Student: The target is a DUF3791 domain-containing protein from the FCB group: MTYEQLDFTTYCIGLLACRLGMNQRDVYDKLKESSILDDYIVKAYEVLHTFSSDYIADDLLGYMKEKGVIE

The starting nanobody, numbered sequentially, is: DVQLVESGGGSVQAGGSLRLSCAASGKTGSVWQMGWFRQAPGKEREGVAAGNTGLGLLYYADSVKGRFTVSLDNAENTVYLQMNSLKPEDTALYYCAAVYSIRRGGRIVNFEAYWGQGTQVTVSS

Computed backbone of the complex, before any changes:
Amino acid sequence: MTYEQLDFTTYCIGLLACRLGMNQRDVYDKLKESSILDDYIVKAYEVLHTFSSDYIADDLLGYMKEKGVIE
Amino acid sequence: DVQLVESGGGSVQAGGSLRLSCAASGKTGSVWQMGWFRQAPGKEREGVAAGNTGLGLLYYADSVKGRFTVSLDNAENTVYLQMNSLKPEDTALYYCAAVYSIRRGGRIVNFEAYWGQGTQVTVSS
């Protein structure tokens, strides 16, 4: 994991924490346990990181719902 | 292996139009996202327009809204970028990218991202 990938991951956790009304630790745990963090956020960094915050958040929330991580 | 092949780049005067296309070949799978990115000299690569096929989401950078239109042909794994009212500021190397979802038992378990080689767009004043 590069420094830029780590920074982006932290940014995504913040976006989702805001959208879900959850603390960042709980968001991290959900993303890590579901493998969304390692298999999507990190791997797709080069595609995702220049998109708007709203698009990134909508995309990640949609994927979390599809994977059953949230309702 | 997946290959993304861009075409349609070239030189045009300001106010003109170009249509880029990007065809993905070599893998049958679910495309999660396809889109266009650009990089001008001395600048960071930026997302221009993209579509999330799984969720039906569309993205446009503010600088291209109303001028560029992205469209996806899921049957052919092809993404298009219609660029109208081109400006010198749109001059850049334009890349296609795709994120594929990997499924097992109907569930997404992984993703893979792929990039094209880029096609040059030059807009003269």

Tutor: Every structure and binding outcome here comes from prediction, and nothing is measured.

Student: What does the binder edit L55N do?

Tutor: It underperforms in silico, so the starting design remains the reference, our best so far. Leucine rests against target D59 and G62, while asparagine only grazes D59. The binder also loses R103's salt bridge to target E66 and G47's backbone hydrogen bond to target T50, so the cost may extend beyond the edited site.

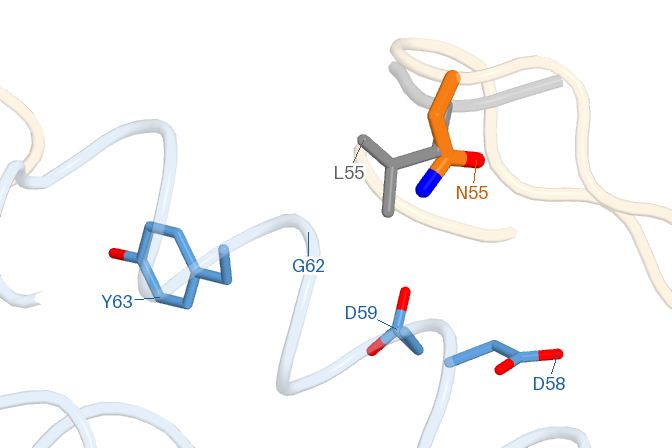
L55N, with the old side chain gray, the new one orange, and target D58, D59, G62 and Y63 blue. The close-ups each come from a single predicted structure, whose polar contacts are dashed; some don't hold up in repeat predictions, and the text doesn't count them.

Student: What about Q33H+A50F+F111I?

Tutor: This variant is less likely to bind, by the model. Histidine keeps glutamine's hydrogen bonds, binder F50 adds contact with target V47, and isoleucine still meets target Y40 and Y63. Those contacts don't explain the decline, though losses elsewhere, including binder N110's hydrogen bond to target K43, may contribute.

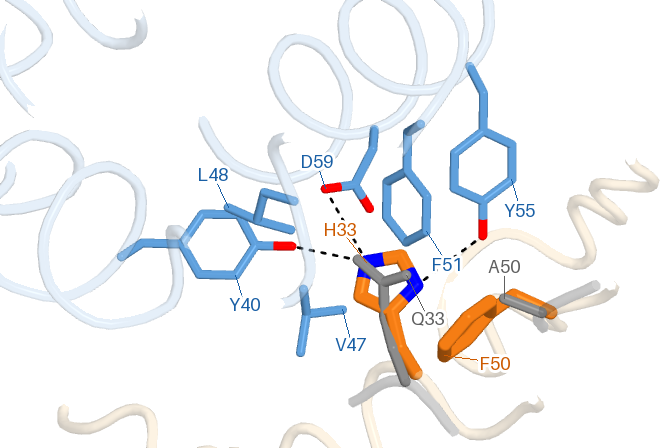
Q33H and A50F with target Y40, V47, L48, F51, Y55 and D59.

Student: And W32V+Y59N+R103F?

Tutor: It underperforms in silico. Tryptophan spans target Y40, Y63 and E66 and hydrogen-bonds to Y40 and D59, whereas the small valine hardly reaches Y40. R103F removes the salt bridge to target E66. The asparagine's new hydrogen bonds to target S52 apparently cannot compensate.

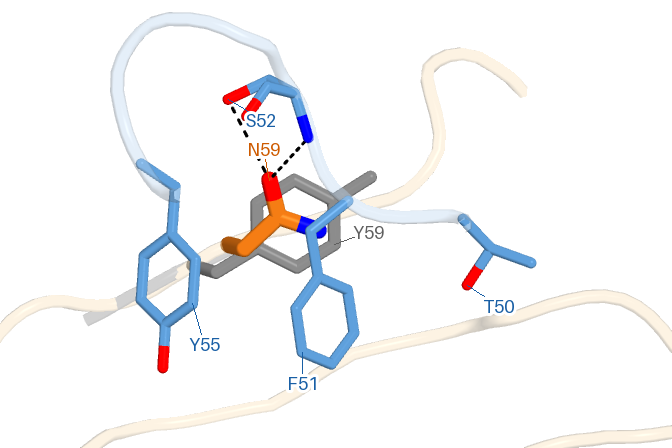
Y59N with target T50, F51, S52 and Y55.

Student: How does W32Y+L58T+I108P fare?

Tutor: The model rates it less likely to bind. Tyrosine preserves the aromatic packing against target Y40 and Y63 but lacks tryptophan's hydrogen bonds. Proline gives up most of isoleucine's contact with target Y63, while binder position 58 stays peripheral. Either loss could matter.

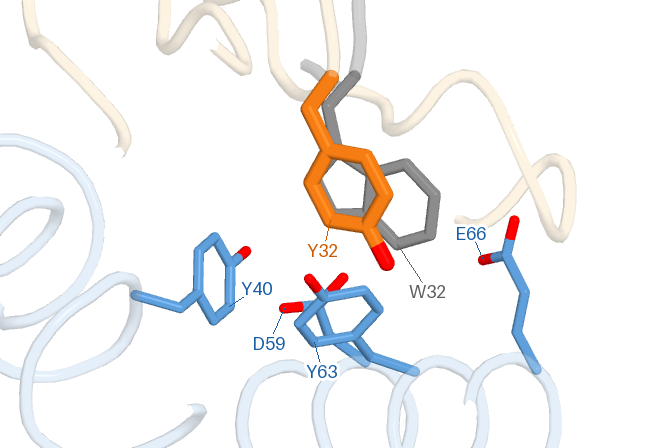
W32Y with target Y40, D59, Y63 and E66.

Student: What happens with A50S+L57T+N110L?

Tutor: It is far less likely to bind, by the model. In the reference, alanine touches target F51, leucine lies along target Y55, D58 and D59, and asparagine hydrogen-bonds to target K43. The variant cannot be placed reliably on the target, so its contacts are unknown.

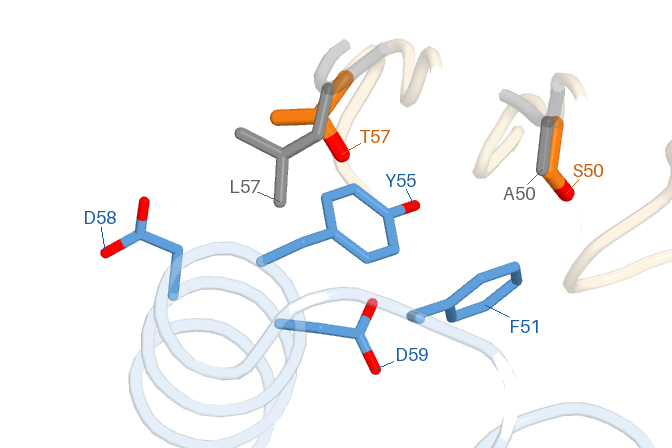
L57T and A50S with target F51, Y55, D58 and D59.

Student: And L57S+L58T+V99L?

Tutor: This one underperforms in silico. Binder L99 extends valine's contact with target V47 to Y40 and A44. However, serine loses leucine's packing along target Y55, D58 and D59, and binder R45 loses its salt bridge to target E46. These losses may outweigh the added contact.

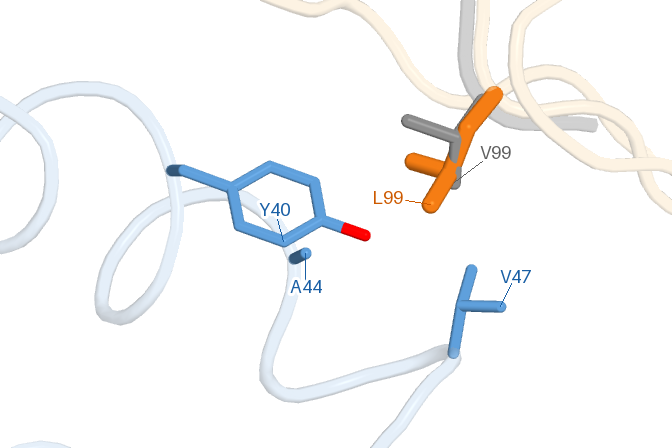
V99L with target Y40, A44 and V47.

Student: What comes of G54H+V99L+N110T?

Tutor: It outperforms in silico and becomes the reference. Leucine reaches target Y40 and A44 where valine met V47, plausibly fitting this hydrophobic patch better. Histidine makes no stable contact, and threonine drops the hydrogen bond to target K43. V99L is a tempting explanation, but no variant isolates it.

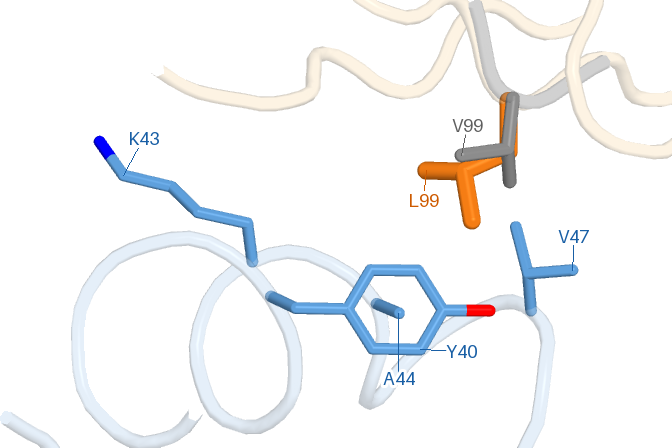
V99L with target Y40, K43, A44 and V47.

Student: What does Y59Q do?

Tutor: It makes binding less likely, by the model. Glutamine still touches target F51, S52 and Y55 and even adds hydrogen bonds to S52. Since this is a lone edit, it suggests that a broad ring suits those two target aromatics better than extra polar bonds do.

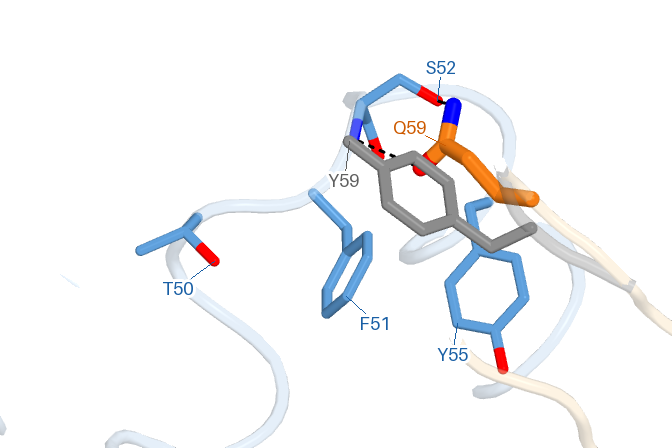
Y59Q with target T50, F51, S52 and Y55.

Student: How about L55I+Y59L+F111R?

Tutor: It underperforms heavily in silico, with no dependable bound arrangement. The edits remove the ring beside target F51 and Y55 and the ring against target Y40 and Y63. Putting a charge into the latter patch may be costly, but the individual effects cannot be separated.

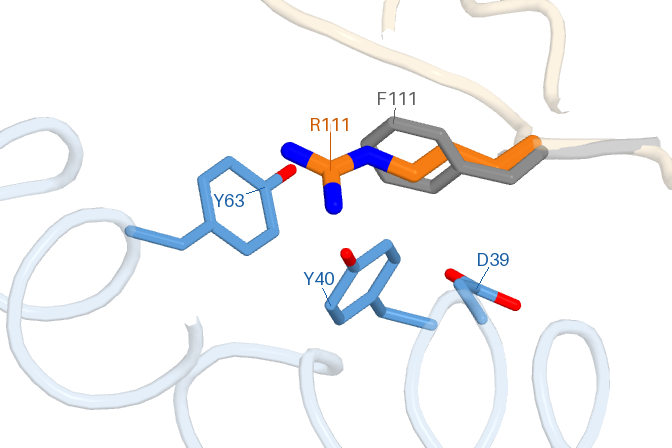
F111R, laid onto the earlier design's pose, with target D39, Y40 and Y63.

Student: And L58K+Y59P+L99N?

Tutor: By the model, binding is much less likely. Proline keeps only target Y55 among tyrosine's partners and may distort the backbone. Asparagine touches target V47 instead of Y40 and A44, bringing a polar group to a greasy surface. Lysine finds no lasting partner.

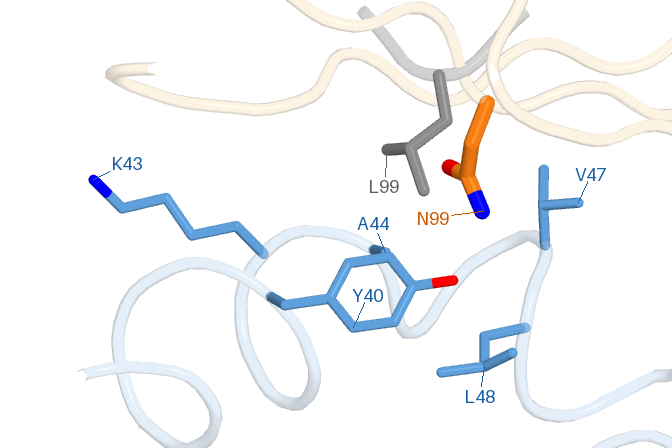
L99N with target Y40, K43, A44, V47 and L48.

Student: What about L58I alone?

Tutor: It performs about the same in silico, and the reference stays. Both side chains merely brush target Y55, consistent with a position at the edge of the interface.

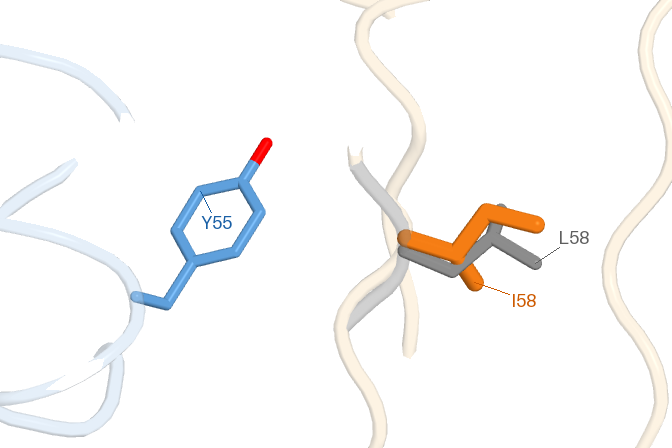
L58I with target Y55.

Student: How does V31I+L55N+E112D do?

Tutor: It is more likely to bind, by the model, and all three edits carry forward. Asparagine trades leucine's packing for a hydrogen bond to target D59, while binder Q33 loses its bonds to target Y40 and D59. Binder positions 31 and 112 have no stable contact before or after. L55N alone underperforms in the starting design, where it lacks this bond, so its value may depend on the surrounding sequence.

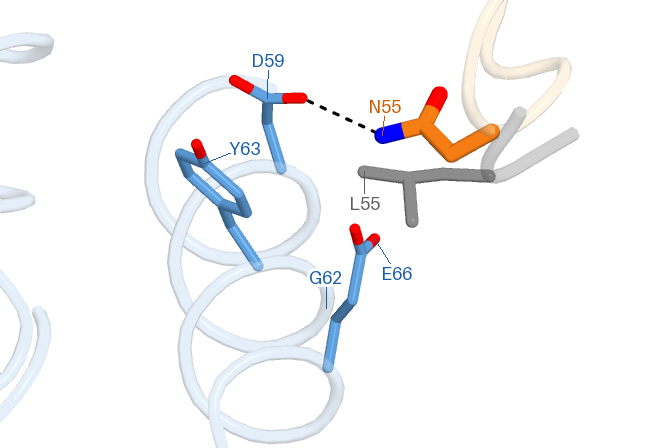
L55N with target D59, G62, Y63 and E66.

Student: And Q33I?

Tutor: This variant outperforms in silico and is the new reference. Glutamine, by now touching target F51 and hydrogen-bonding only to target Y55, gives way to an isoleucine against target V47. A hydrophobic side chain probably serves better than a polar one that has lost most of its partners.

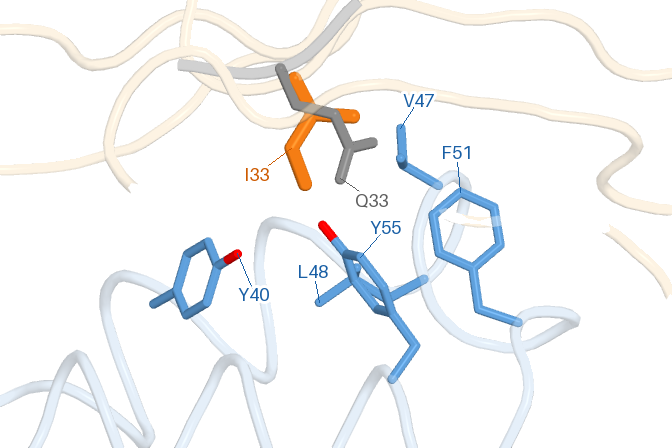
Q33I with target Y40, V47, L48, F51 and Y55.

Student: What follows from W32I+I33S+N52V?

Tutor: The model finds it far less likely to bind and yields no trustworthy placement. The edits remove the tryptophan against target Y40 and Y63, the isoleucine against target V47, and the amide that bonds to target D59. Losing these together may leave too little to anchor the loops.

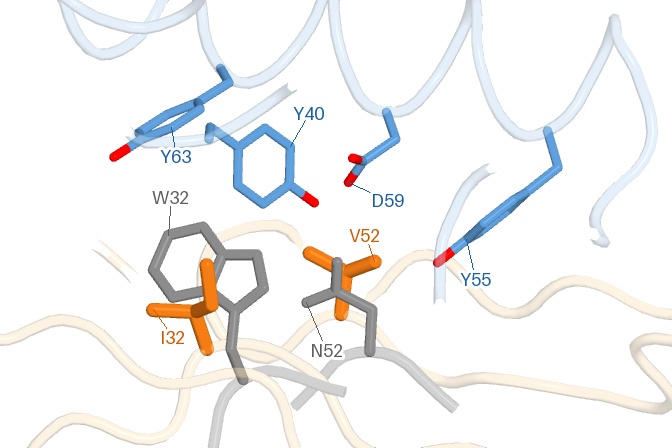
N52V and W32I with target Y40, Y55, D59 and Y63.

Student: What about L58Y+Y59D+L99F?

Tutor: It underperforms in silico. Phenylalanine adds target Y40 and K43 to leucine's contacts, and binder Y58 stays marginal. Aspartate gains hydrogen bonds to target S52 but sacrifices the ring, echoing Y59Q. Binder H54, which bonds to target E66 in the current reference, switches to target D59, and binder N55 loses its bond there.

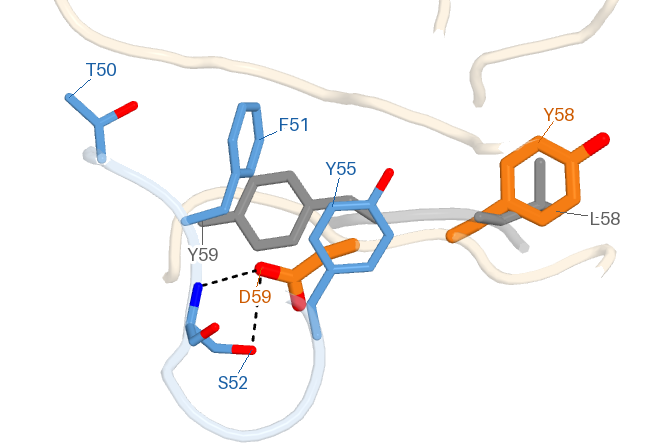
Y59D and L58Y with target T50, F51, S52 and Y55.

Student: And H54G+L57N+L99I?

Tutor: It underperforms by a wide margin in silico. Glycine forfeits histidine's bond to target E66, and asparagine loses nearly all of leucine's contact with target Y55, D58 and D59. Isoleucine retains target A44 and V47 and adds L48, so the other two edits look more suspect.

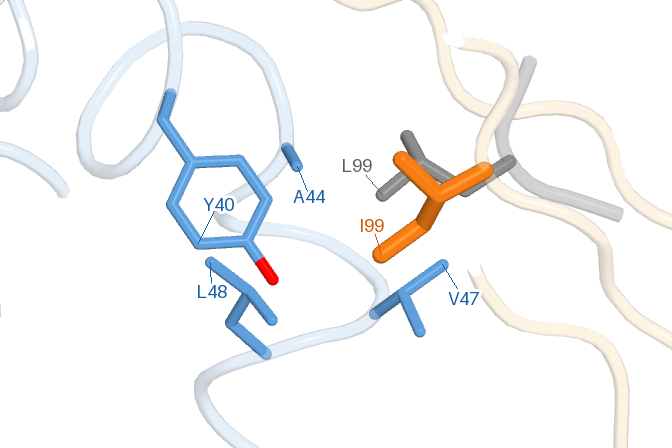
L99I with target Y40, A44, V47 and L48.

Student: How does L57R+L58I+F111H compare?

Tutor: It is less likely to bind, by the model. Arginine forms a salt bridge with target D58 but leaves D59. Histidine keeps phenylalanine's contact with target Y40 and Y63 and hydrogen-bonds to the target's D39 backbone. Both sites may prefer nonpolar packing to these polar gains.

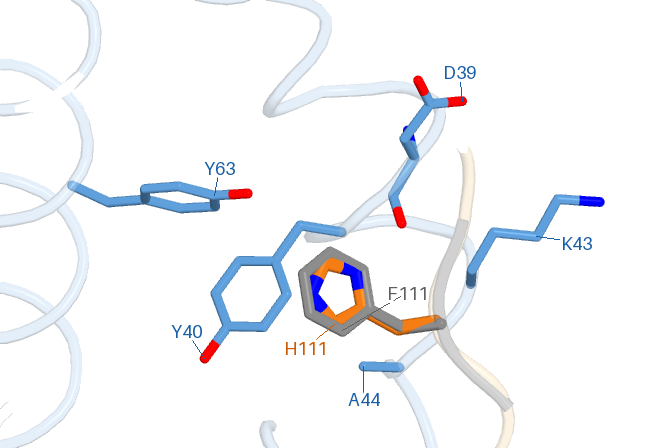
F111H with target D39, Y40, K43, A44 and Y63.

Student: What does W32H+L57A+T110G do?

Tutor: In silico, it underperforms sharply. Histidine keeps tryptophan's bond to target Y40 but no longer reaches Y63, and alanine only skims target Y55 where leucine lay along the helix. Binder position 110 has little contact either way. Shrinking two large side chains probably leaves too much surface uncovered.

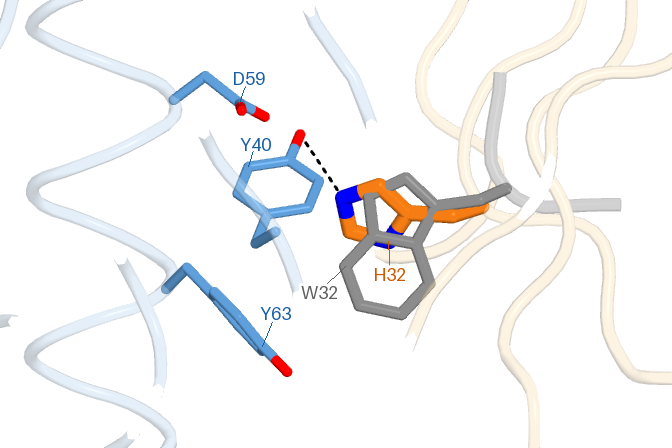
W32H with target Y40, D59 and Y63.

Student: And I33V+N55K+V109S?

Tutor: Binding is less likely, by the model. The shorter valine loosens contact with target V47, and lysine touches target G62 instead of hydrogen-bonding to D59. Either could explain the result, since binder position 109 just grazes target D39 in both designs.

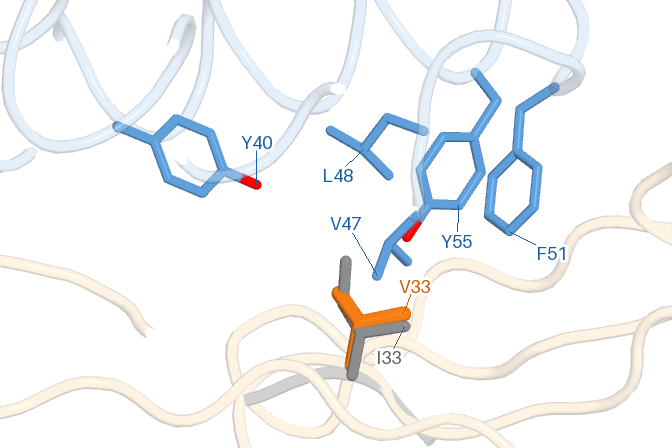
I33V with target Y40, V47, L48, F51 and Y55.

Student: Which design is best overall?

Tutor: The reference carrying V31I+Q33I+G54H+L55N+V99L+N110T+E112D. By the model it is far more likely to bind than the start, and its interface is predicted with confidence.

Its sequence is: DVQLVESGGGSVQAGGSLRLSCAASGKTGSIWIMGWFRQAPGKEREGVAAGNTHNGLLYYADSVKGRFTVSLDNAENTVYLQMNSLKPEDTALYYCAALYSIRRGGRIVTFDAYWGQGTQVTVSS

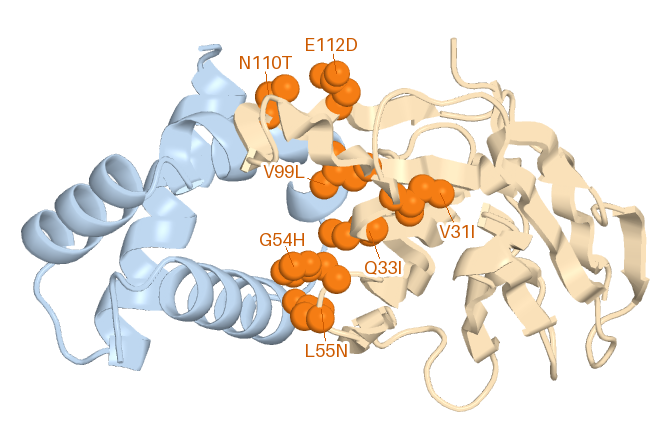
The final complex, with the target pale blue, the binder pale orange, and side chains that differ from the start as orange spheres.

Student: What does this target want from a binder?

Tutor: The predictions favor large rings against its aromatic patches: binder W32 and F111 on target Y40 and Y63, and binder Y59 on target F51 and Y55. They also favor aliphatic side chains, with binder I33 on target V47, L99 on target A44 and V47, and L57 along target Y55, D58 and D59. Single edits support binder I33 and Y59, while the rest is inferred from combinations.

Around that core, binder N52 and N55 hydrogen-bond to target D59, and binder H54 to target E66. The binder's framework residues F37, G47 and W115 add support across target E46, V47, T50 and F51.

The predictions disfavor shrinking binder W32 or L57, putting polar groups in place of the hydrophobic core, and trading the ring of binder Y59 or F111 for extra hydrogen bonds.